Mutating an antibody Fv against a Gossypium K-box domain-containing protein

The target was a K-box domain-containing protein from Gossypium: MENTNYEEELKNDRRLVCSLIYEINCRKEQLSQMEREYNEMTSTLRGLINGLIAKINSKDSNLWGWELQYNVTVRQLKGKNAALRLAFAEGTLDYMCM

The starting antibody Fv, numbered sequentially along each chain, was: VH: QVQLQESGPGLVKPSETLSLTCTVSGFSIEDYLLHWVRQAPGKGLEWLGVISYDGQTYYNTPFTSRLTISVDTSKNQFSLKLSSVTAADTAVYYCARNELIALDHWGQGTLVTVSS VL: EIVLTQSPDFQSVTPKEKVTITCRASQSVDNLLHWYQQKPDQSPKLLIKHASFLASGIPSRFSGSGSGTDFTLTINSLEAEDAATYYCQQSFSSPLTFGQGTKLEIK

The two are predicted to dock like this:
């Protein structure tokens, strides 16, 4: 009885350690994905800003076409940022942690 | 799921008006721009123009006199009209949406042939 | 308008080999250069956005690099399903323009 209980406690401890390792690796993957998403968003904004600067420097009169693209893209970036922050805060990011 | 589907007559006579519709679903049209792009058989891709859900448009320069792009928000439909067509307007016509500037989703395309 | 010139126009390649396609812009497009794949009788499919960011659902064997005027699409280990025509496209300046395309065939 006592020896059987000791072996069961060791088995439970191994399960706990494996579970904790799994959770740590899952969280690392979530953070890596978040970093990739923000790098893309930053790259998008940089390209937009540089394009606007180039049109101002060239005194291009067709700024309304750029304004249309800029306004829509900024709205998309705000929405993407909000969705990412919510998903990570709730642990509901749309991929399976294994 | 994001879907875009072009529709319209497959055959148009020279000098008449080509008229197409793009029906969209799976996304809020107020958050995206809708582009029209065409591809002549065996040729590359040519950008025609863009429209926002509130009707603001910008057209590729060669088409400014012949091209009209419009939207019907109640039907989630975008329309393309190209007047005074010739054989040079024979192409597959695509609608596509932008996400972060890139054209991330395209319709299947519809072939329009300009012939007598 | 910004002209995009791709090289080569055509390439026949053995599976598992590395493939490189280039796109040269007539003036700077910063990082607003995208790559599309088009298989026969299909619509274009976004592969790479902003020169180097892999689009959703695209295999990691695809990668992109470059900025300004010189850009590269790389397929690190060619698969049979990669037989297609590849287009670069710039969004830096209106009108939006595409490269002439690069057709890839499998030996």
């Amino acid at each position: 009885m006592e020896n059987t209980n000791y072996e069961e406690e060791l088995k439970n401890d191994r399960r706990l350690v494996c579970s904790l390792i799994y959770e740590i690796n899952c969280r690392k993957e979530q953070l890596s994905q978040m970093e990739r998403e923000y790098n893309e968003m930053t790259s998008t904004l940089r390209g937009l800003i540089n394009g606007l600067i180039a049109k101002i420097n060239s005194k291009d009169s067709n700024l309304w076409g750029w304004e249309l693209q800029y306004n829509v893209t900024v709205r998309q970036l705000k929405g993407k940022n909000a969705a990412l922050r919510l998903a990570f805060a709730e642990g509901t990011l749309d991929y399976m942690c294994m | 799921q994001v879907q875009l589907q072009e529709s319209g007559p497959g055959l148009v006579k020279p000098s008449e008006t080509l008229s197409l519709t793009c029906t969209v679903s799976g996304f809020s049209i107020e958050d995206y721009l809708l582009h029209w792009v065409r591809q002549a058989p065996g040729k590359g891709l040519e950008w025609l123009g863009v429209i926002s859900y509130d009707g603001q448009t910008y057209y590729n320069t060669p088409f400014t006199s012949r091209l009209t792009i419009s939207v019907d928000t109640s039907k989630n439909q975008f329309s393309l009209k190209l007047s005074s067509v010739t054989a040079a307007d024979t192409a597959v016509y695509y609608c596509a949406r932008n996400e972060l500037i890139a054209l991330d989703h395209w319709g299947q395309g519809t072939l329009v042939t300009v012939s007598s | 308008e910004i002209v995009l010139t791709q090289s080569p126009d055509f390439q026949s390649v053995t599976p598992k080999e590395k493939v490189t396609i280039t796109c040269r812009a007539s003036q700077s497009v910063d990082n607003l250069l995208h790559w599309y794949q088009q298989k026969p009788d299909q619509s274009p499919k976004l592969l790479i956005k902003h020169a180097s960011f892999l689009a959703s659902g695209i295999p990691s064997r695809f990668s992109g690099s470059g900025s300004g005027t010189d850009f590269t699409l790389t397929i690190n280990s060619l698969e049979a399903e990669d037989a297609a025509t590849y287009y670069c496209q710039q969004s830096f300046s209106s009108p939006l323009t595409f490269g002439q395309g690069t057709k890839l065939e499998i030996k």

All structures and binding changes were computational predictions, not measurements.

Round 1. The mutation Gln56Lys replaced a heavy-chain glutamine that lay against target Leu68. With it, the antibody was predicted to rank alongside the starting design, which remained the incumbent. The lysine rested on target Trp64 instead, apparently trading one nonpolar contact for another of similar worth.

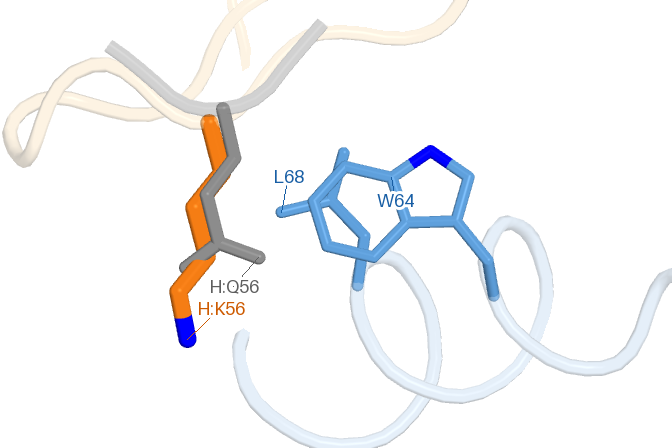
Heavy-chain Gln56Lys, with the old side chain in gray, the new one in orange, and target Trp64 and Leu68 in blue. Each close-up shows one of several predicted models, with close polar atoms joined by dashes; the discussion ignores those that don't recur across predictions.

Round 2. Light-chain Asp30Ser altered a CDR-L1 residue that touched and hydrogen-bonded to target Asn50. The mutation was predicted to benefit binding, and the variant became the incumbent. Serine kept both interactions, while elsewhere heavy-chain Leu100 reached target Glu40 and light-chain hydrogen bonds to target Ser43 and Thr44 were rearranged. Shedding a charge that had no salt-bridge partner may have helped, although the contacts gave no clear explanation.

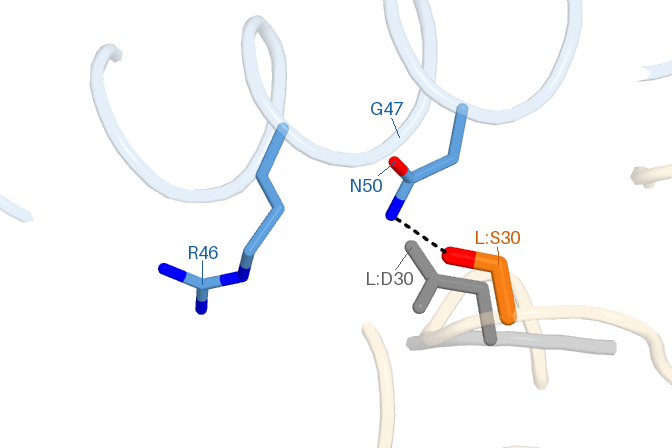
Light-chain Asp30Ser beside target Arg46, Gly47 and Asn50.

Round 3. Light-chain Ser93Arg replaced a CDR-L3 serine that hydrogen-bonded to target Asn62. This variant was expected to bind about as well as the incumbent and was not kept. Arginine formed a salt bridge with target Asp60, which perhaps only repaid the lost hydrogen bond.

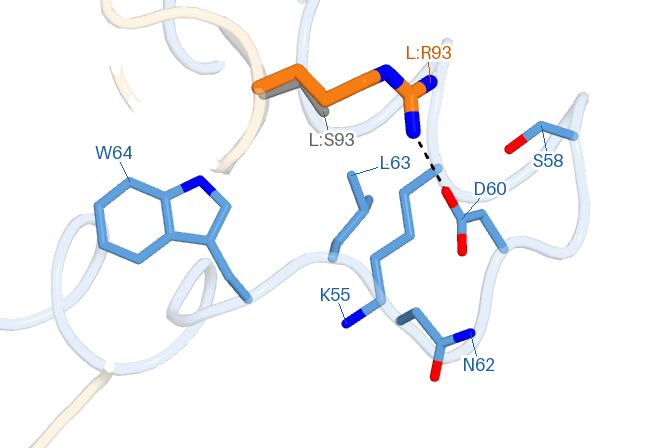
Light-chain Ser93Arg near target Asp60, Asn62 and their neighbors.

Round 4. Heavy-chain Asn98Gln lengthened a CDR-H3 residue that made a backbone hydrogen bond to target Gln76. The antibody ranked below the incumbent in predicted binding, so asparagine stayed. Glutamine bonded to target Gln69 instead, and heavy-chain Ile101 lost its contacts with target Thr44 and Leu48. In these surroundings, the extra methylene may have disturbed the loop's packing.

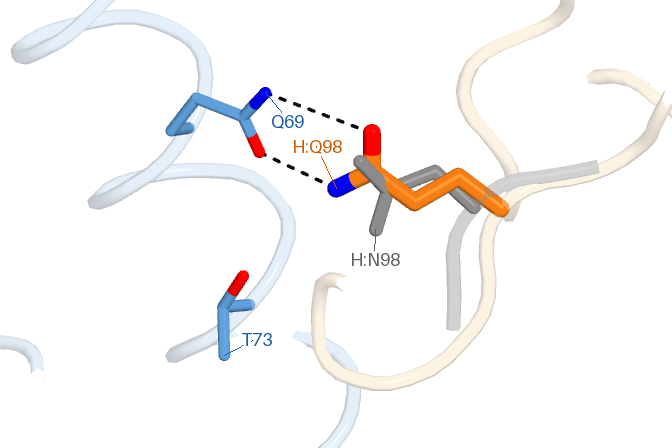
Heavy-chain Asn98Gln with target Gln69 and Thr73.

Round 5. Light-chain Phe53Lys removed a CDR-L2 ring that rested against target Arg36, Asn39 and Glu40. The mutation was predicted to be highly detrimental to binding and was discarded. The complex could not be modelled reliably, leaving the new contacts unknown. Repulsion between the lysine and target Arg36 was one possible cause.

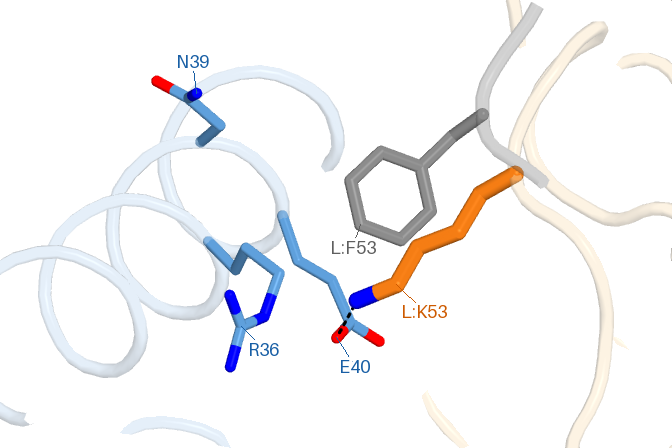
Light-chain Phe53Lys with target Arg36, Asn39 and Glu40.

Round 6. Heavy-chain Gln56Arg again replaced the glutamine lying against target Leu68. Computed binding came out about the same, and the incumbent stood. Arginine preserved that contact, which suggested that a long side chain could serve here with or without a positive charge.

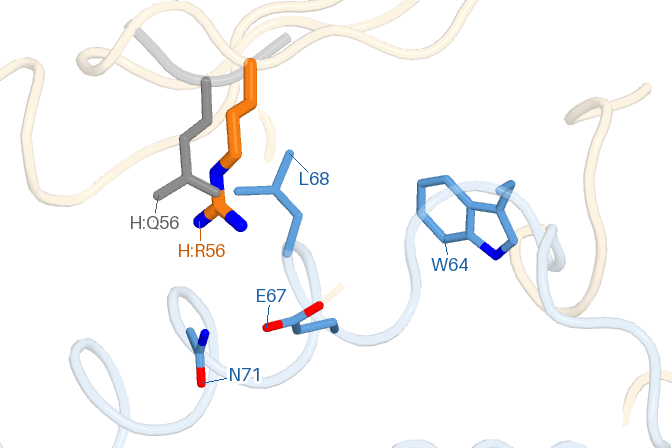
Heavy-chain Gln56Arg near target Trp64, Glu67, Leu68 and Asn71.

Round 7. Heavy-chain Ser52Asp placed a charge at a CDR-H2 position that also touched target Leu68. The prediction put the variant level with the incumbent, and serine was retained. Aspartate still touched Leu68 but found no polar partner, so its carboxylate probably added little.

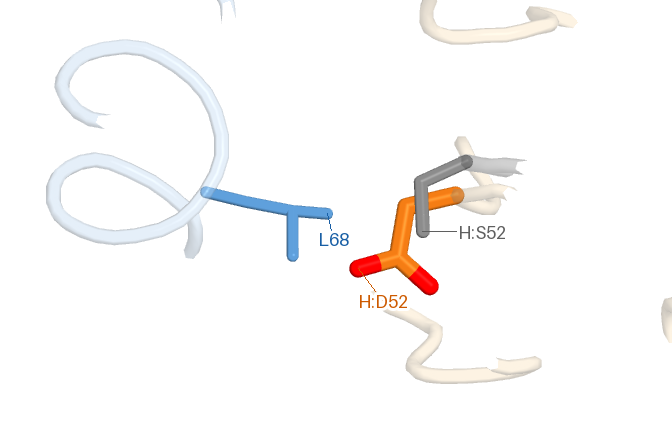
Heavy-chain Ser52Asp beside target Leu68.

Round 8. Light-chain Ser94Phe enlarged a CDR-L3 residue that only grazed target Asn62. The mutation was predicted to favor binding and was carried forward. The ring settled against target Gly65 and Gln69, and light-chain Ser91 gained a backbone hydrogen bond to Gln69. Because glycine has no side chain, it leaves an open patch on a helix, and phenylalanine plausibly covered surface that serine could not reach.

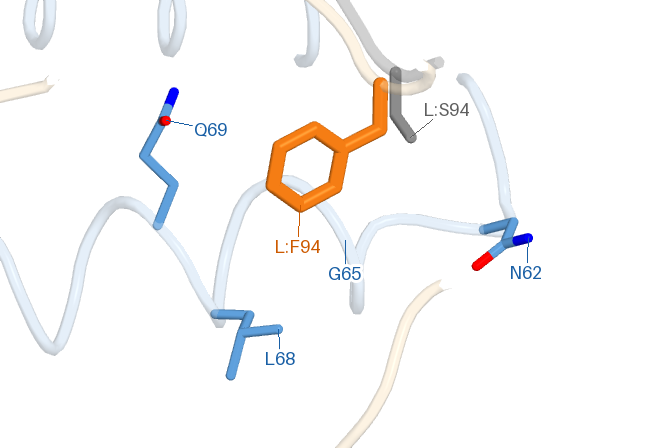
Light-chain Ser94Phe with target Asn62, Gly65, Leu68 and Gln69.

Round 9. Light-chain Phe53Asp replaced the ring that now lay against target Asn39 and Glu40. The variant was expected to bind much like the incumbent, so phenylalanine stayed. Aspartate gave up that packing but hydrogen-bonded to target Ser43. The ring thus seemed dispensable, and the earlier penalty more likely came from lysine itself, perhaps its charge, although the incumbent had changed between the two rounds.

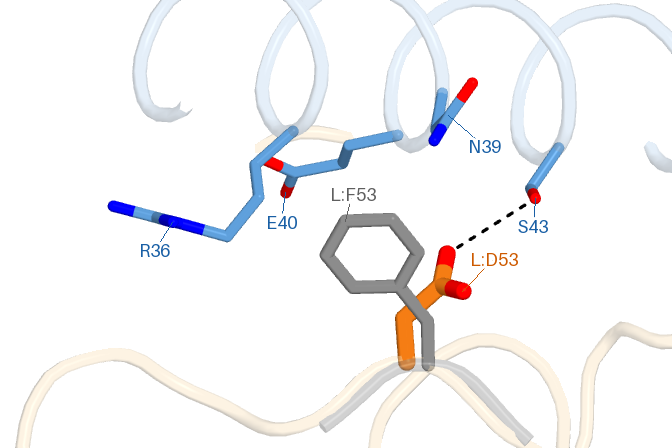
Light-chain Phe53Asp near target Arg36, Asn39, Glu40 and Ser43.

Round 10. Heavy-chain Leu100Ala was combined with light-chain Ser56Glu. The leucine touched target Glu40, Thr44, Gln76, Leu77 and Lys80, whereas the serine had no lasting target contact. The double mutant fell below the incumbent in predicted binding and was dropped. Alanine kept only the backbone hydrogen bond to Gln76, and the new glutamate did not engage the target. Loss of the leucine's broad packing was the likelier cause, though neither mutation was tested alone.

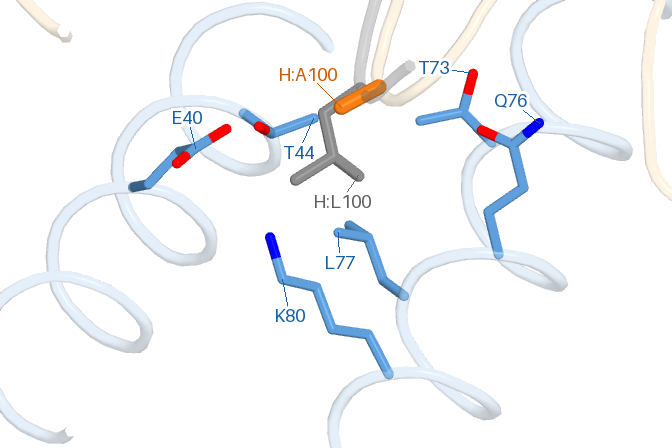
Heavy-chain Leu100Ala among target Glu40, Thr44, Gln76, Leu77 and Lys80.

Round 11. Light-chain Ser56Thr changed the same serine, which lacked a steady partner on the target. The mutation was predicted to be neutral for binding and was not adopted. Threonine likewise made no persistent contact, presumably lying too far from the target to matter.

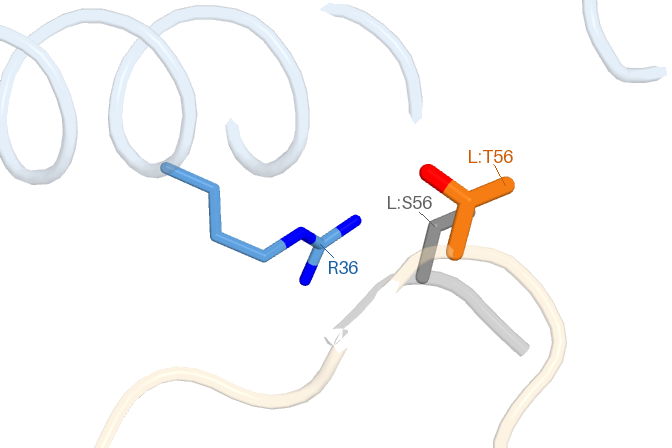
Light-chain Ser56Thr with target Arg36.

Round 12. Tyr58Ala and Leu103Phe were made together in the heavy chain. The tyrosine covered target Trp64 and Gly65, while the leucine had no stable target contact. Modelled binding was little changed, and neither mutation was kept. Alanine touched only Trp64, and phenylalanine stayed off the target. Elsewhere, gains such as light-chain Phe94 meeting target Trp66 may have offset losses such as heavy-chain Leu33 leaving target Gln69. The separate effects remained unknown.

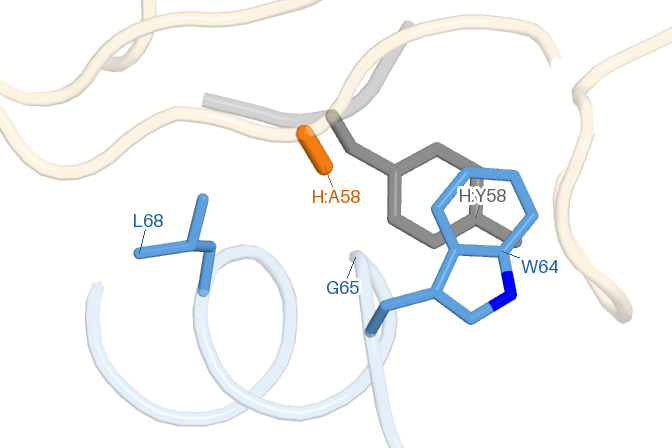
Heavy-chain Tyr58Ala beside target Trp64, Gly65 and Leu68.

Round 13. Heavy-chain Asn98Gln was paired with heavy-chain Ile101Leu. The asparagine made its backbone hydrogen bond to target Gln76, and the isoleucine lay against target Thr44, Leu48, Gln69 and Thr73. With both mutations, the antibody was predicted to outrank the incumbent, which it replaced. Glutamine now bonded to Gln69 while keeping the Gln76 bond, and leucine held Thr44, Leu48 and Gln69, though not Thr73. Leucine, which branches farther from the backbone, may have accommodated the glutamine better than isoleucine had in round 4. However, Ile101Leu was never tested alone, and light-chain Phe94 had since arrived beside Gln69, so neither mutation could take sole credit.

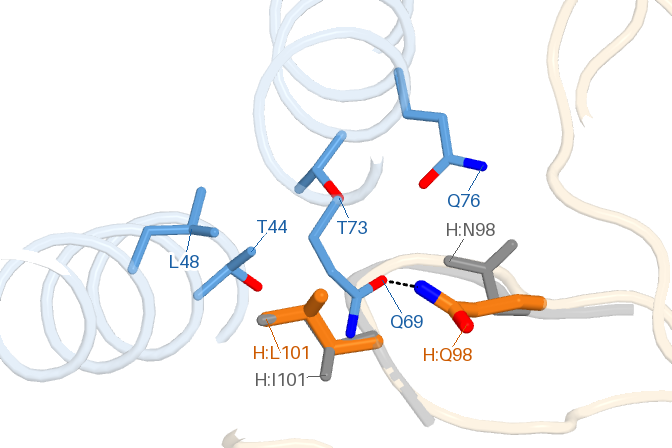
Heavy-chain Asn98Gln and Ile101Leu with target Thr44, Leu48, Gln69, Thr73 and Gln76.

Round 14. Light-chain Ser52Thr altered a CDR-L2 residue with no consistent target contact. Its predicted effect on binding was neutral, and the incumbent stood. Threonine found no partner either, so the added methyl group probably had nothing to act on.

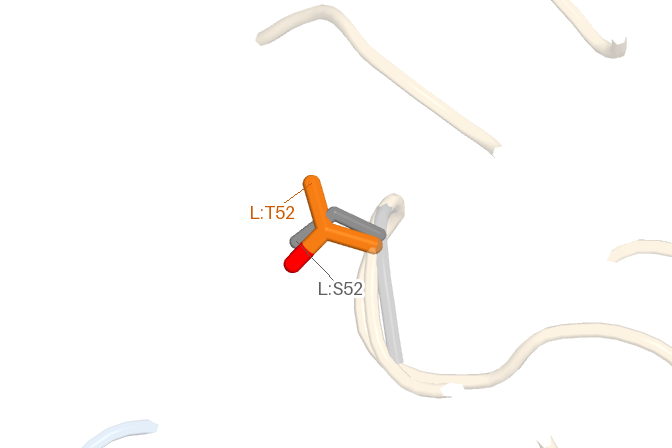
Light-chain Ser52Thr, with no target residue close enough to be drawn.

Round 15. Heavy-chain Ser52Asn replaced a serine that by now only brushed target Leu68 and Val72. The variant was expected to bind about equally well and was set aside. Asparagine made fuller contact with Leu68 but, like aspartate before it, offered a polar group to a nonpolar side chain, probably for little gain.

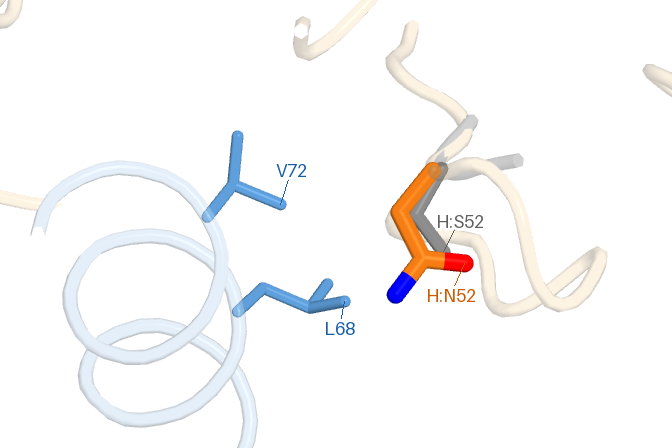
Heavy-chain Ser52Asn near target Leu68 and Val72.

The best design came from round 13 and carried light-chain Asp30Ser and Ser94Phe with heavy-chain Asn98Gln and Ile101Leu. Its predicted binding was far better than that of the starting antibody, with moderate confidence in the modelled interface.

Its sequence was: VH: QVQLQESGPGLVKPSETLSLTCTVSGFSIEDYLLHWVRQAPGKGLEWLGVISYDGQTYYNTPFTSRLTISVDTSKNQFSLKLSSVTAADTAVYYCARQELLALDHWGQGTLVTVSS VL: EIVLTQSPDFQSVTPKEKVTITCRASQSVSNLLHWYQQKPDQSPKLLIKHASFLASGIPSRFSGSGSGTDFTLTINSLEAEDAATYYCQQSFSFPLTFGQGTKLEIK

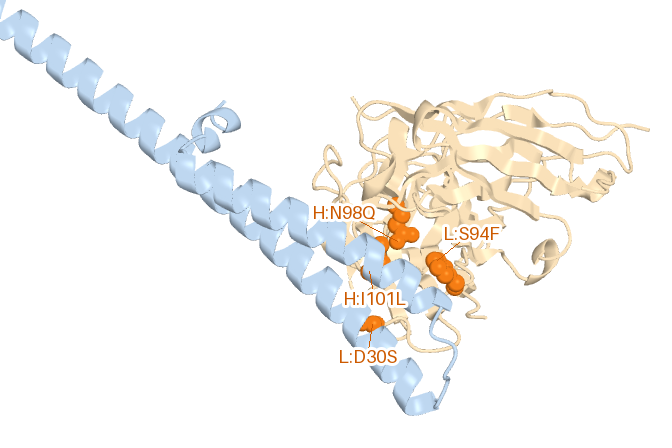
The final complex, with the target in pale blue, the antibody in pale orange, and side chains that differ from the start as orange spheres.

The predictions favored a binder that combined nonpolar packing on the target's helices with well-placed hydrogen bonds. In the heavy chain, this meant a bulky aliphatic residue at position 100 against target Thr44, Leu77 and Lys80, together with the pair Gln98 and Leu101, which bonded to target Gln69 and Gln76 and covered Leu48. In the light chain, it meant an aromatic ring at position 94 over target Gly65, Leu68 and Gln69, and a small, neutral, polar residue at position 30 beside target Asn50. Salt bridges from heavy-chain Asp31 to target Arg75 and from light-chain Lys49 to target Glu40 appeared in both the starting and final models but went untested.

The predictions argued against lysine at light-chain position 53, against heavy-chain Gln98 without its accompanying changes, and probably against shortening heavy-chain Leu100. They showed no advantage in the polar exchanges tried at positions 52 and 56 of either chain.